# Side-chain swaps in a minibinder against flagellar protein FliS

The target was FliS from Thermodesulfobacteriales, a member of the chaperone family that escorts flagellin during assembly of the bacterial flagellum. The site was a largely helical surface, with hydrophobic side chains bordered by polar residues and a glycine-rich loop.

Target sequence: MYNAALNAYRKNAVTTVEDPQKIVKLLFEEAIKELSLTKNFFDEPLKRGKHLGRAIALVGELQAGVNLEKGGEAAEFLYGLYGAIIRELSQLNGNYKQAEEVIERSIRYLSELKRIWVEQVLNLPSQEKTKPSQASERLAVNAG

Starting binder, 76 residues: MSVEELIEKLERYAERQIELEKRGKAKSPKSGEEWKRMARSAKKRAKYPDESSFDYSQLYLAIALALRILERLLEE

Modelled complex:
Amino acid sequence: MYNAALNAYRKNAVTTVEDPQKIVKLLFEEAIKELSLTKNFFDEPLKRGKHLGRAIALVGELQAGVNLEKGGEAAEFLYGLYGAIIRELSQLNGNYKQAEEVIERSIRYLSELKRIWVEQVLNLPSQEKTKPSQASERLAVNAG
Amino acid sequence: MSVEELIEKLERYAERQIELEKRGKAKSPKSGEEWKRMARSAKKRAKYPDESSFDYSQLYLAIALALRILERLLEE
Repeated sequence: MYNAALNAYRKNAVTTVEDPQKIVKLLFEEAIKELSLTKNFFDEPLKRGKHLGRAIALVGELQAGVNLEKGGEAAEFLYGLYGAIIRELSQLNGNYKQAEEVIERSIRYLSELKRIWVEQVLNLPSQEKTKPSQASERLAVNAG
Repeated sequence: MSVEELIEKLERYAERQIELEKRGKAKSPKSGEEWKRMARSAKKRAKYPDESSFDYSQLYLAIALALRILERLLEE
């Protein structure tokens, strides 16, 4: 099953990003941004709720991208982590100190996932790594 | 790093967790056998050499994350 949630995100994102692997990076970035904004606007209930809801939806998109049928227990682990993040965020109340701890922990997990994705998945030999059809660039290859 | 190399590393750290469990010094809330079962399941489902597929990338992410978490727990 292809990831319908990622397809929906692609339709709403900048059209220059067509690679599902790059879209996942954008989902991590946007979720982290929305969580940071939730913290920044914590004393403004409407803005706080708006950004928190967006963050939850974005983590839900990440969770929907996990293929449990093909990934087995490893996929279940990742799916469970996203679910735990969503659950904790969905249970936030107006207590700033408790909410800040949950939000910061969620940002740390999402940031670590993003770092792994960018470093290990996006840096794999793929069409994104270089413009491999750029034979004309062979002479223009910079030493640096 | 390949999925296979990540799986091998996870297996080694899971074995270290199992050793700690035998001595009553376990550091991870997930048992070493659970970590090993995850690694074996991933190996069974991963078909090297189509690492550009989205599903294999998600498997890579899950194993890399599991390794990072276990690694941190065992080194603290």

In the starting model, the binder's third helix lay along the target's Leu78, Leu113, Ile116 and Trp117, while its second helix reached Glu73 and Phe77. All structures and outcomes here came from computation, and none was measured in an assay.

Each mutant was built on the best design so far, the baseline, and compared with it. Swapped residues always belong to the binder, and the partners they touch belong to the target.

## 1. Tyr60Ile/Arg72Lys

Tyr60, on the third helix, lay against the target's Gln120 and hydrogen-bonded to it. Arg72, further along, had no lasting partner. The mutant was predicted to bind more avidly than the starting design and became the baseline.

Ile60 gave up the hydrogen bond but touched both Gln120 and Val121, while Lys72 stayed free. The binder's Arg68 also gained a salt bridge to Glu119. A branched hydrocarbon may suit the valine neighbour, although neither swap was tested alone.

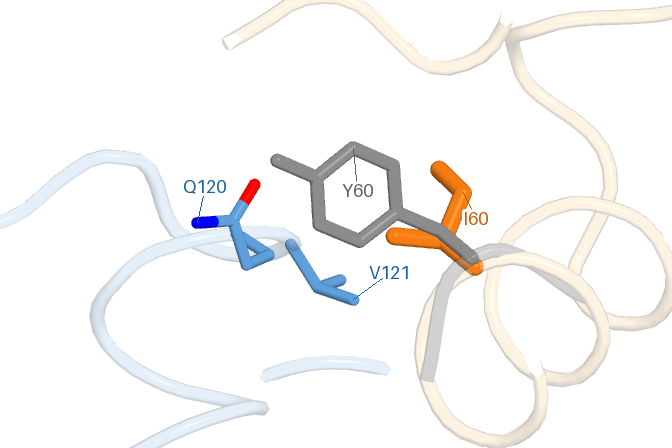
Tyr60Ile by Gln120 and Val121, with the old side chain gray, the new one orange and target residues blue, as in all close-ups. These views use one predicted model apiece and draw its polar contacts as dashes; some don't hold up in repeat predictions, and the text doesn't count them.

## 2. Ala66Gln/Lys72Glu

Ala66, on the third helix, rested against the target's Phe77, and Lys72 touched nothing consistently. Modelled binding was looser, so the baseline stood.

Gln66 still met Phe77, and Glu72 reached Pro132 and Ser136 near the target's C terminus. However, the binder's Lys30, Trp35 and Met38 all lost Phe77. The longer glutamine may have crowded them off the ring.

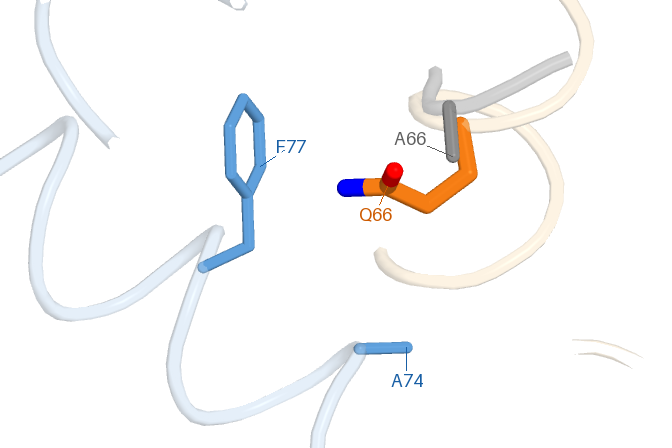
Ala66Gln beside the target's Ala74 and Phe77.

## 3. Trp35Phe/Ser57Gly

Trp35, on the second helix, touched the target's Phe77. Ser57, on the third, hydrogen-bonded to Gln21 and lay against Trp117 and Val121. The prediction put this mutant about level with the baseline, and it was not kept.

Phe35 preserved the aromatic contact, while Gly57 only grazed Trp117 and Val121. The backbone of the binder's Ser53 picked up a hydrogen bond to Gln21, perhaps making up for the missing hydroxyl.

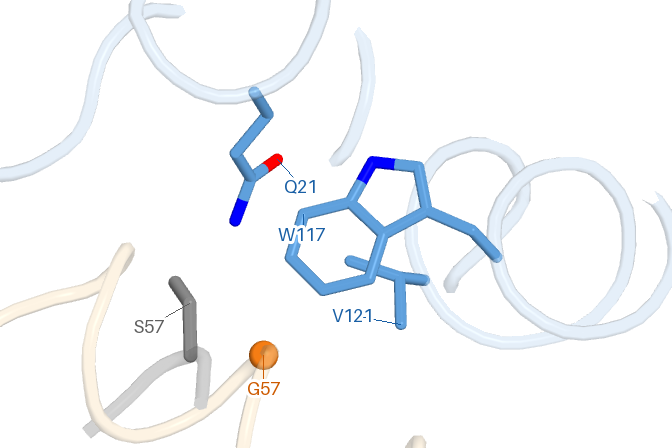
Ser57Gly with the target's Gln21, Trp117 and Val121.

## 4. Phe54Ile/Ile63His

Phe54, early in the third helix, sat among the target's Asn3, Pro20, Val24, Gly65 and Trp117. Ile63 touched Ala74. Computed engagement fell sharply, and both swaps were dropped.

The model could no longer place the binder reliably. Isoleucine may have been too short to replace the ring, or histidine too polar beside Ala74, but the pair could not be separated.

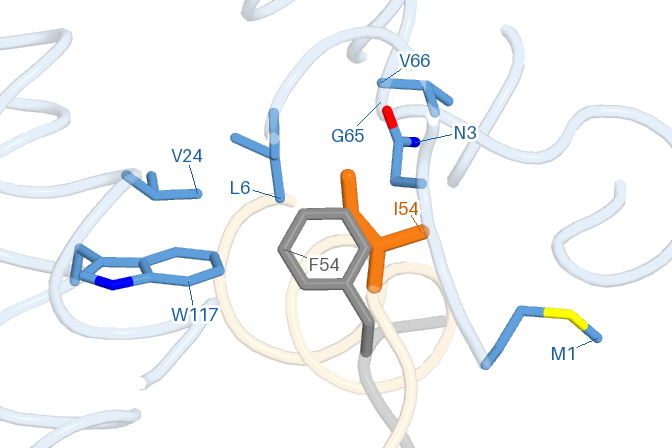
Phe54Ile overlaid on the baseline pose, near the target's Val24, Gly65 and Trp117.

## 5. Ala66Gly

This swap removed the methyl group that Ala66 presented to the target's Phe77. The mutant was expected to bind more avidly and became the baseline.

Gly66 hardly reached the ring. The binder's Gln58 gained Leu78, while its Ala62, Ile63 and Ile69 lost contacts with Leu78, Ala74 and Phe77, respectively. These changes did not obviously explain the gain. Glycine usually costs helix stability, so extra room for Phe77 may have outweighed that penalty.

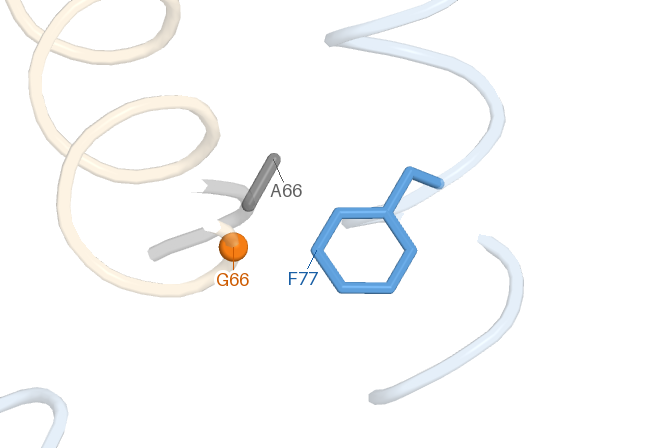
Ala66Gly facing the target's Phe77.

## 6. Ile60Glu/Ala64Ser

Ile60 touched the target's Gln120 and Val121, and Ala64, a turn later, touched Ile116. Predicted binding was much looser, and the baseline stayed.

The binder shifted, neither new residue held a partner, and its Leu65 lost Leu113. Putting a charge and a hydroxyl against largely nonpolar surface probably made this side of the helix costly to bury.

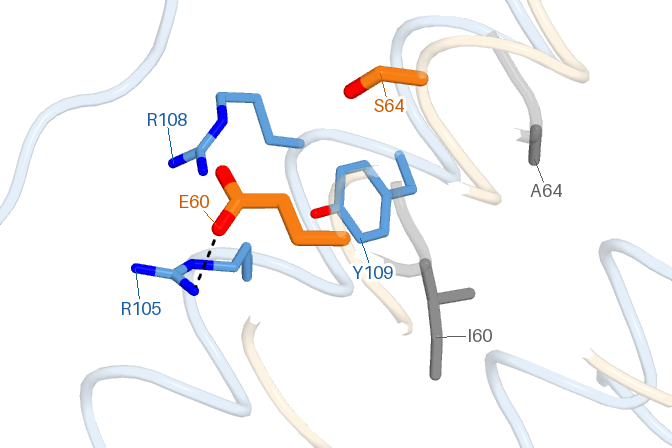
Ile60Glu/Ala64Ser with the old binder overlaid on the mutant's pose, near the target's Arg105, Arg108 and Tyr109.

## 7. Phe54Lys/Leu61Glu

Phe54 contacted the target's Pro20, Val24, Gly65 and Trp117. Leu61, in the middle of the third helix, nestled among Leu78, Leu113, Ile116 and Trp117. The mutant came out far behind the baseline in the prediction and was discarded.

No dependable binding geometry emerged. Both swaps put charges into hydrophobic surroundings, where shedding water is expensive, and either might have been enough.

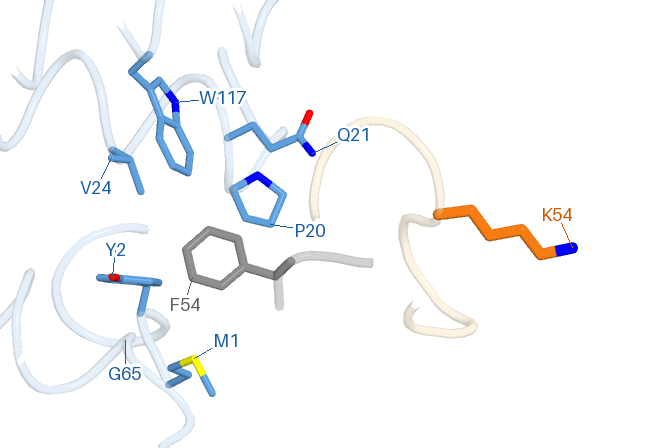
Phe54Lys overlaid on the baseline pose, near the target's Pro20, Val24 and Trp117.

## 8. Arg45Lys/Glu75Arg

Arg45, on the second helix, hydrogen-bonded to the backbone of the target's Lys70 and touched Gly71. Glu75, in the binder's tail, had no regular partner. Modelled engagement was greatly reduced, so neither swap was retained.

Lys45 reproduced the arginine's contacts and Arg75 stayed free, yet the binder moved and its Met38 lost a backbone hydrogen bond to Glu73. The contacts at the swapped positions did not explain so large a loss.

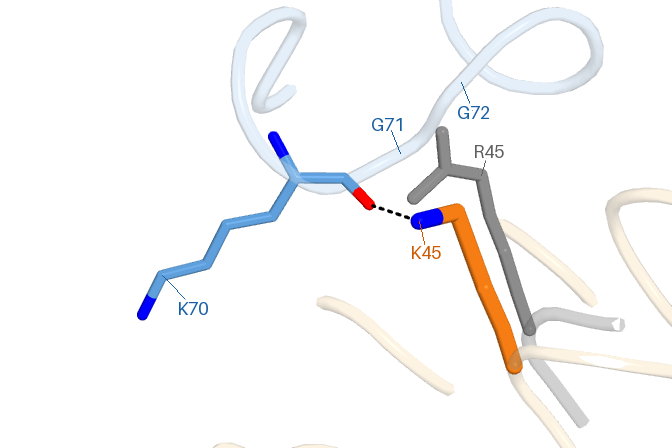
Arg45Lys beside the target's Lys70, Gly71 and Gly72.

## 9. Arg37Tyr/Ser57Leu

Arg37, on the second helix, formed a salt bridge with the target's Glu73. Ser57 hydrogen-bonded to Gln21 beside Trp117 and Val121. This mutant was predicted to bind far less avidly and was set aside.

Its placement on the target was uncertain. Tyrosine could not supply the salt bridge, and leucine may have overfilled a space that had accepted serine and glycine.

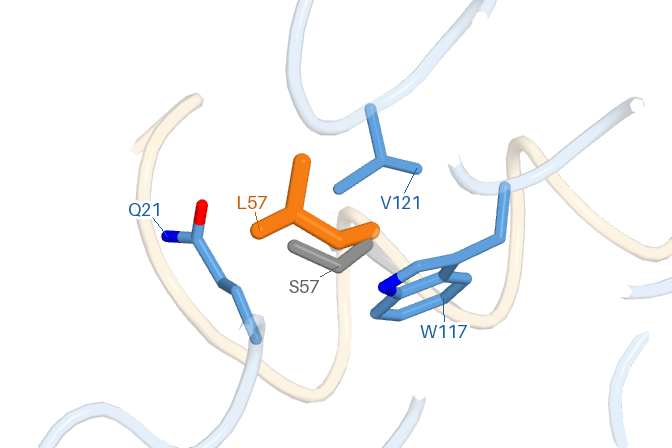
Ser57Leu among the target's Gln21, Trp117 and Val121.

## 10. Pro29Met

Pro29 lay in the loop before the second helix and made no persistent contact with the target. Computed binding was tighter, and the mutant became the baseline.

Met29 reached the target's Phe77 and Tyr109, and the binder's Ala62 regained Leu78. Methionine's flexible, sulfur-containing chain fits well against aromatic rings, so it probably extended the hydrophobic interface. Removing proline may also have relaxed the loop.

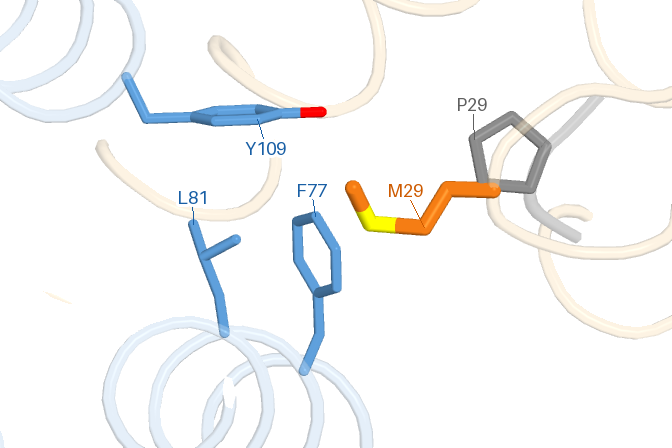
Pro29Met with the target's Phe77, Leu81 and Tyr109.

## 11. Leu61Val

This swap shortened the residue lying among the target's Leu78, Leu113, Ile116 and Trp117. The prediction placed the mutant behind the baseline, so leucine stayed.

Val61 kept the other partners but no longer reached Leu113. Hydrophobicity alone was apparently insufficient here: the pocket seemed to need leucine's length, and valine is also a poorer helix former.

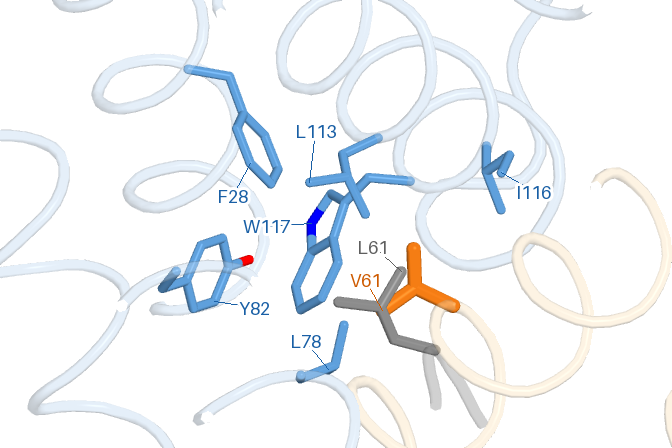
Leu61Val among the target's Leu78, Leu113, Ile116 and Trp117.

## 12. Met29Ile/Ala62Val

Met29 touched the target's Phe77 and Tyr109, while Ala62, on the third helix, lay against Ala74 and Leu78. Predicted engagement dropped steeply, and the baseline was unchanged.

The model found no convincing arrangement for the complex. Both new residues branch close to the backbone. Isoleucine may have lacked methionine's reach, and valine may have crowded a close approach between helices.

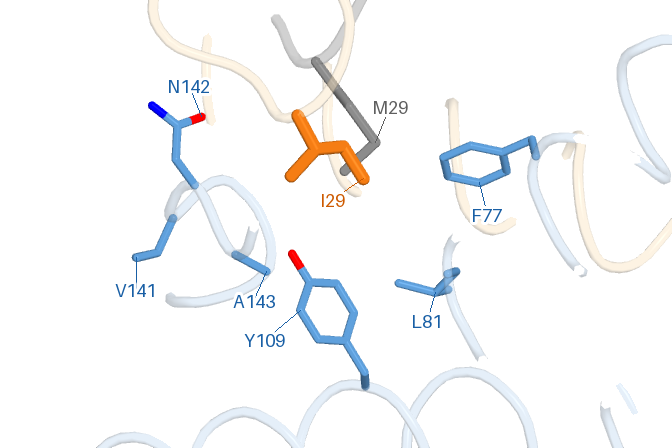
Met29Ile near the target's Phe77, Leu81 and Tyr109.

## 13. Lys30Arg/Glu34Arg

Lys30, in the loop, leaned on the target's Phe77. Glu34, on the second helix, had no stable partner. The mutant was expected to bind much less avidly and was not adopted.

Arg30 left the target, while Arg34 touched Phe77 and Gly144 and hydrogen-bonded to the backbone of Val141. The binder's Met29 lost both aromatic partners, and its Ala64 lost Ile116. New contacts with the target's probably flexible tail seemed a poor exchange for that packing.

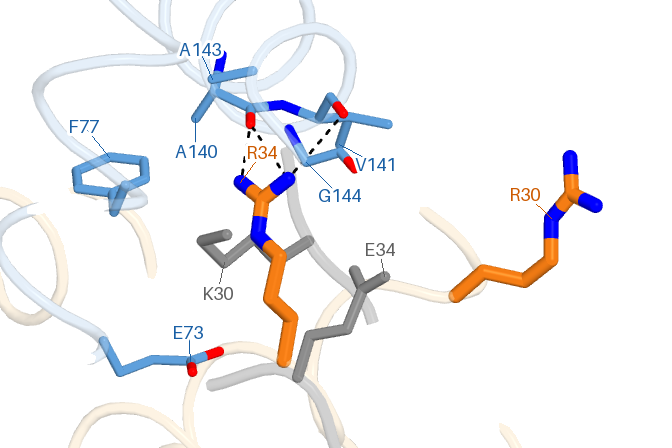
Lys30Arg/Glu34Arg with the old binder overlaid on the mutant's pose, near the target's Phe77, Val141 and Gly144.

## 14. Ile60Asp

In this baseline, Ile60 rested against the target's Gln120. Modelled binding was far looser, and isoleucine was retained.

The binder had no well-defined position on the target. This single swap supported the suspicion raised by Glu60, that an acid is unwelcome here. Aspartate would hold its charge close to the interface with no evident partner, and it also tends to weaken helices.

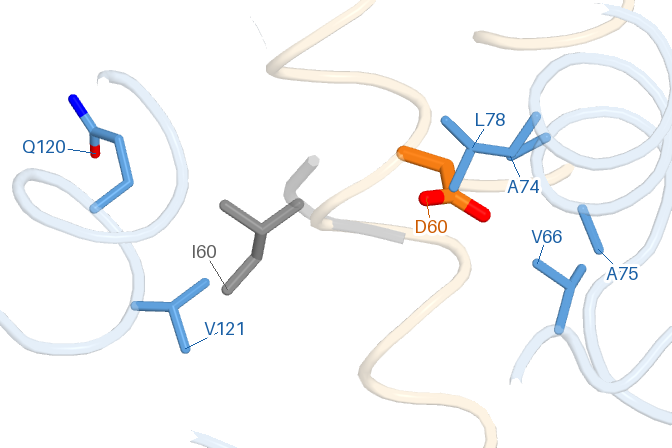
Ile60Asp overlaid on the baseline pose, with target residues including Gln120 and Val121.

## 15. Ala62Tyr

Ala62 pointed its methyl group at the target's Ala74 and Leu78. The mutant fell far behind the baseline in the prediction and was dropped.

Again, no trustworthy complex emerged. There was probably no room for a ring between the helices. Taken with the earlier valine mutant, this suggested that position 62 needs to stay small.

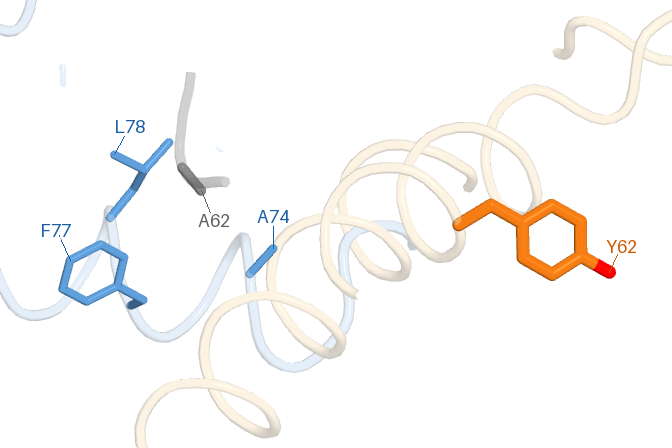
Ala62Tyr overlaid on the baseline pose, against the target's Ala74, Phe77 and Leu78.

## 16. Gly66Trp/Arg68Asp

Gly66 just brushed the target's Phe77. Arg68, on the same helix, touched Glu112 and Ile116 and formed salt bridges with Glu112 and Glu119, despite the nearby Arg115. Computed engagement was reduced, and the baseline held.

Trp66 contacted Glu73, Ala74 and Phe77, but the binder's Met29 and Lys30 lost Phe77, and Met29 also lost Tyr109. Asp68 paired with Arg115 but sat near the like-charged Glu112, which now bridged to the binder's Lys72. As with glutamine, bulk at position 66 may have displaced useful neighbours, though the charge reversal could also have contributed.

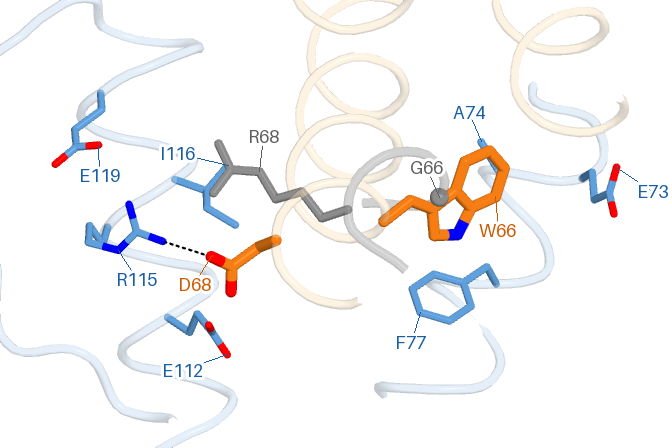
Gly66Trp/Arg68Asp with the target's Glu73, Phe77, Glu112 and Arg115.

## 17. Leu65Phe/Lys72Glu

Leu65, on the third helix, touched the target's Phe77, Leu113 and Ile116, while Lys72 remained unengaged. The mutant was predicted to bind more avidly and became the baseline.

Phe65 kept those partners and added Leu81, Tyr109 and Glu112, whereas Glu72 found no consistent partner. The ring probably filled a hollow that leucine had only partly occupied, although the swap was not tested alone.

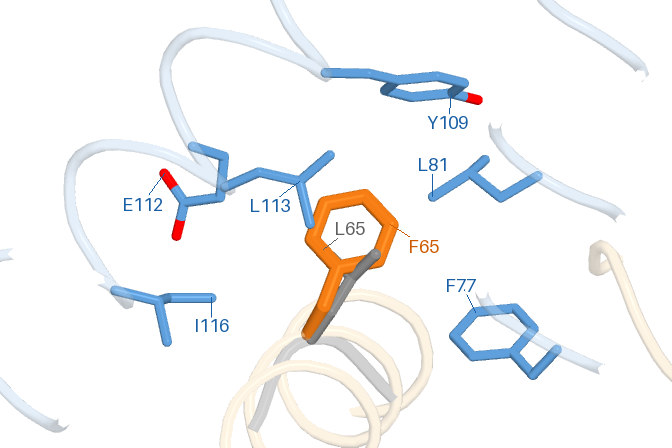
Leu65Phe among the target's Phe77, Leu81, Tyr109, Glu112, Leu113 and Ile116.

## 18. Arg45Lys

Arg45 hydrogen-bonded to the backbone of the target's Lys70. Modelled binding was on par with the baseline, so arginine stayed.

Lys45 kept the hydrogen bond and also touched Gly71, suggesting that either long, basic side chain could serve this loop. The large loss in mutant 8 therefore probably came from Glu75Arg or the combination, though the baseline had changed since then.

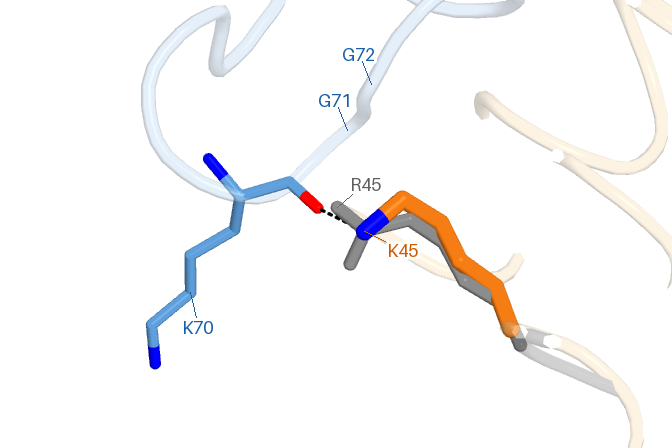
Arg45Lys next to the target's Lys70, Gly71 and Gly72.

## What this target wants from a binder

The best design was mutant 17, which differed from the start by Pro29Met/Tyr60Ile/Leu65Phe/Ala66Gly/Arg72Glu. Its interface was modelled with confidence, and its predicted binding was far better than the starting design's.

Final binder: MSVEELIEKLERYAERQIELEKRGKAKSMKSGEEWKRMARSAKKRAKYPDESSFDYSQLILAIAFGLRILEELLEE

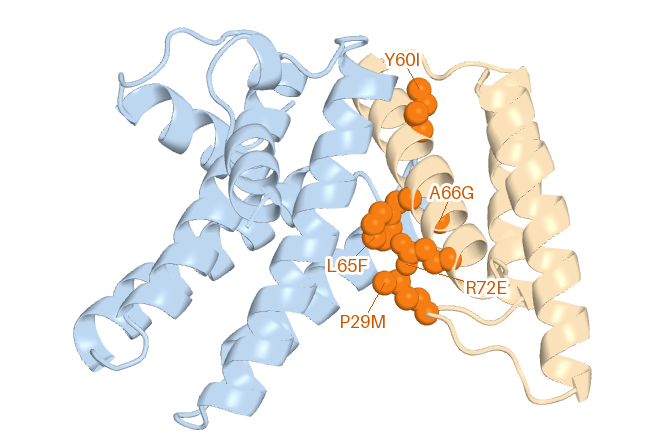
The final complex, with the target pale blue, the binder pale orange and side chains that differ from the start as orange spheres.

The predictions favored a hydrophobic stripe along the binder's third helix: Phe54 by the target's Val24 and Trp117, Leu61 reaching Leu113, and Phe65 between Phe77, Tyr109 and Ile116. A flexible Met29 extended it over Phe77, Leu81 and Tyr109, while the binder's Lys30, Trp35 and Met38 also gathered around Phe77. Between the large residues, the predictions favored small ones: serine or glycine at 57, alanine at 62 and 64, and glycine at 66. Isoleucine suited position 60, though it held no steady contact in the final model.

At the rim, the favored design paired Arg37 with the target's Glu73 and Arg68 with Glu112, and hydrogen-bonded Asp55 to Asn67. Arginine or lysine at 45 served the backbone of the target's Lys70.

The predictions argued most directly against aspartate at 60, a shorter side chain at 61 and a ring at 62. Paired swaps also cautioned against charges in the hydrophobic stripe, bulk at 57 or 66, and new contacts gained at the expense of the packing around the target's Phe77.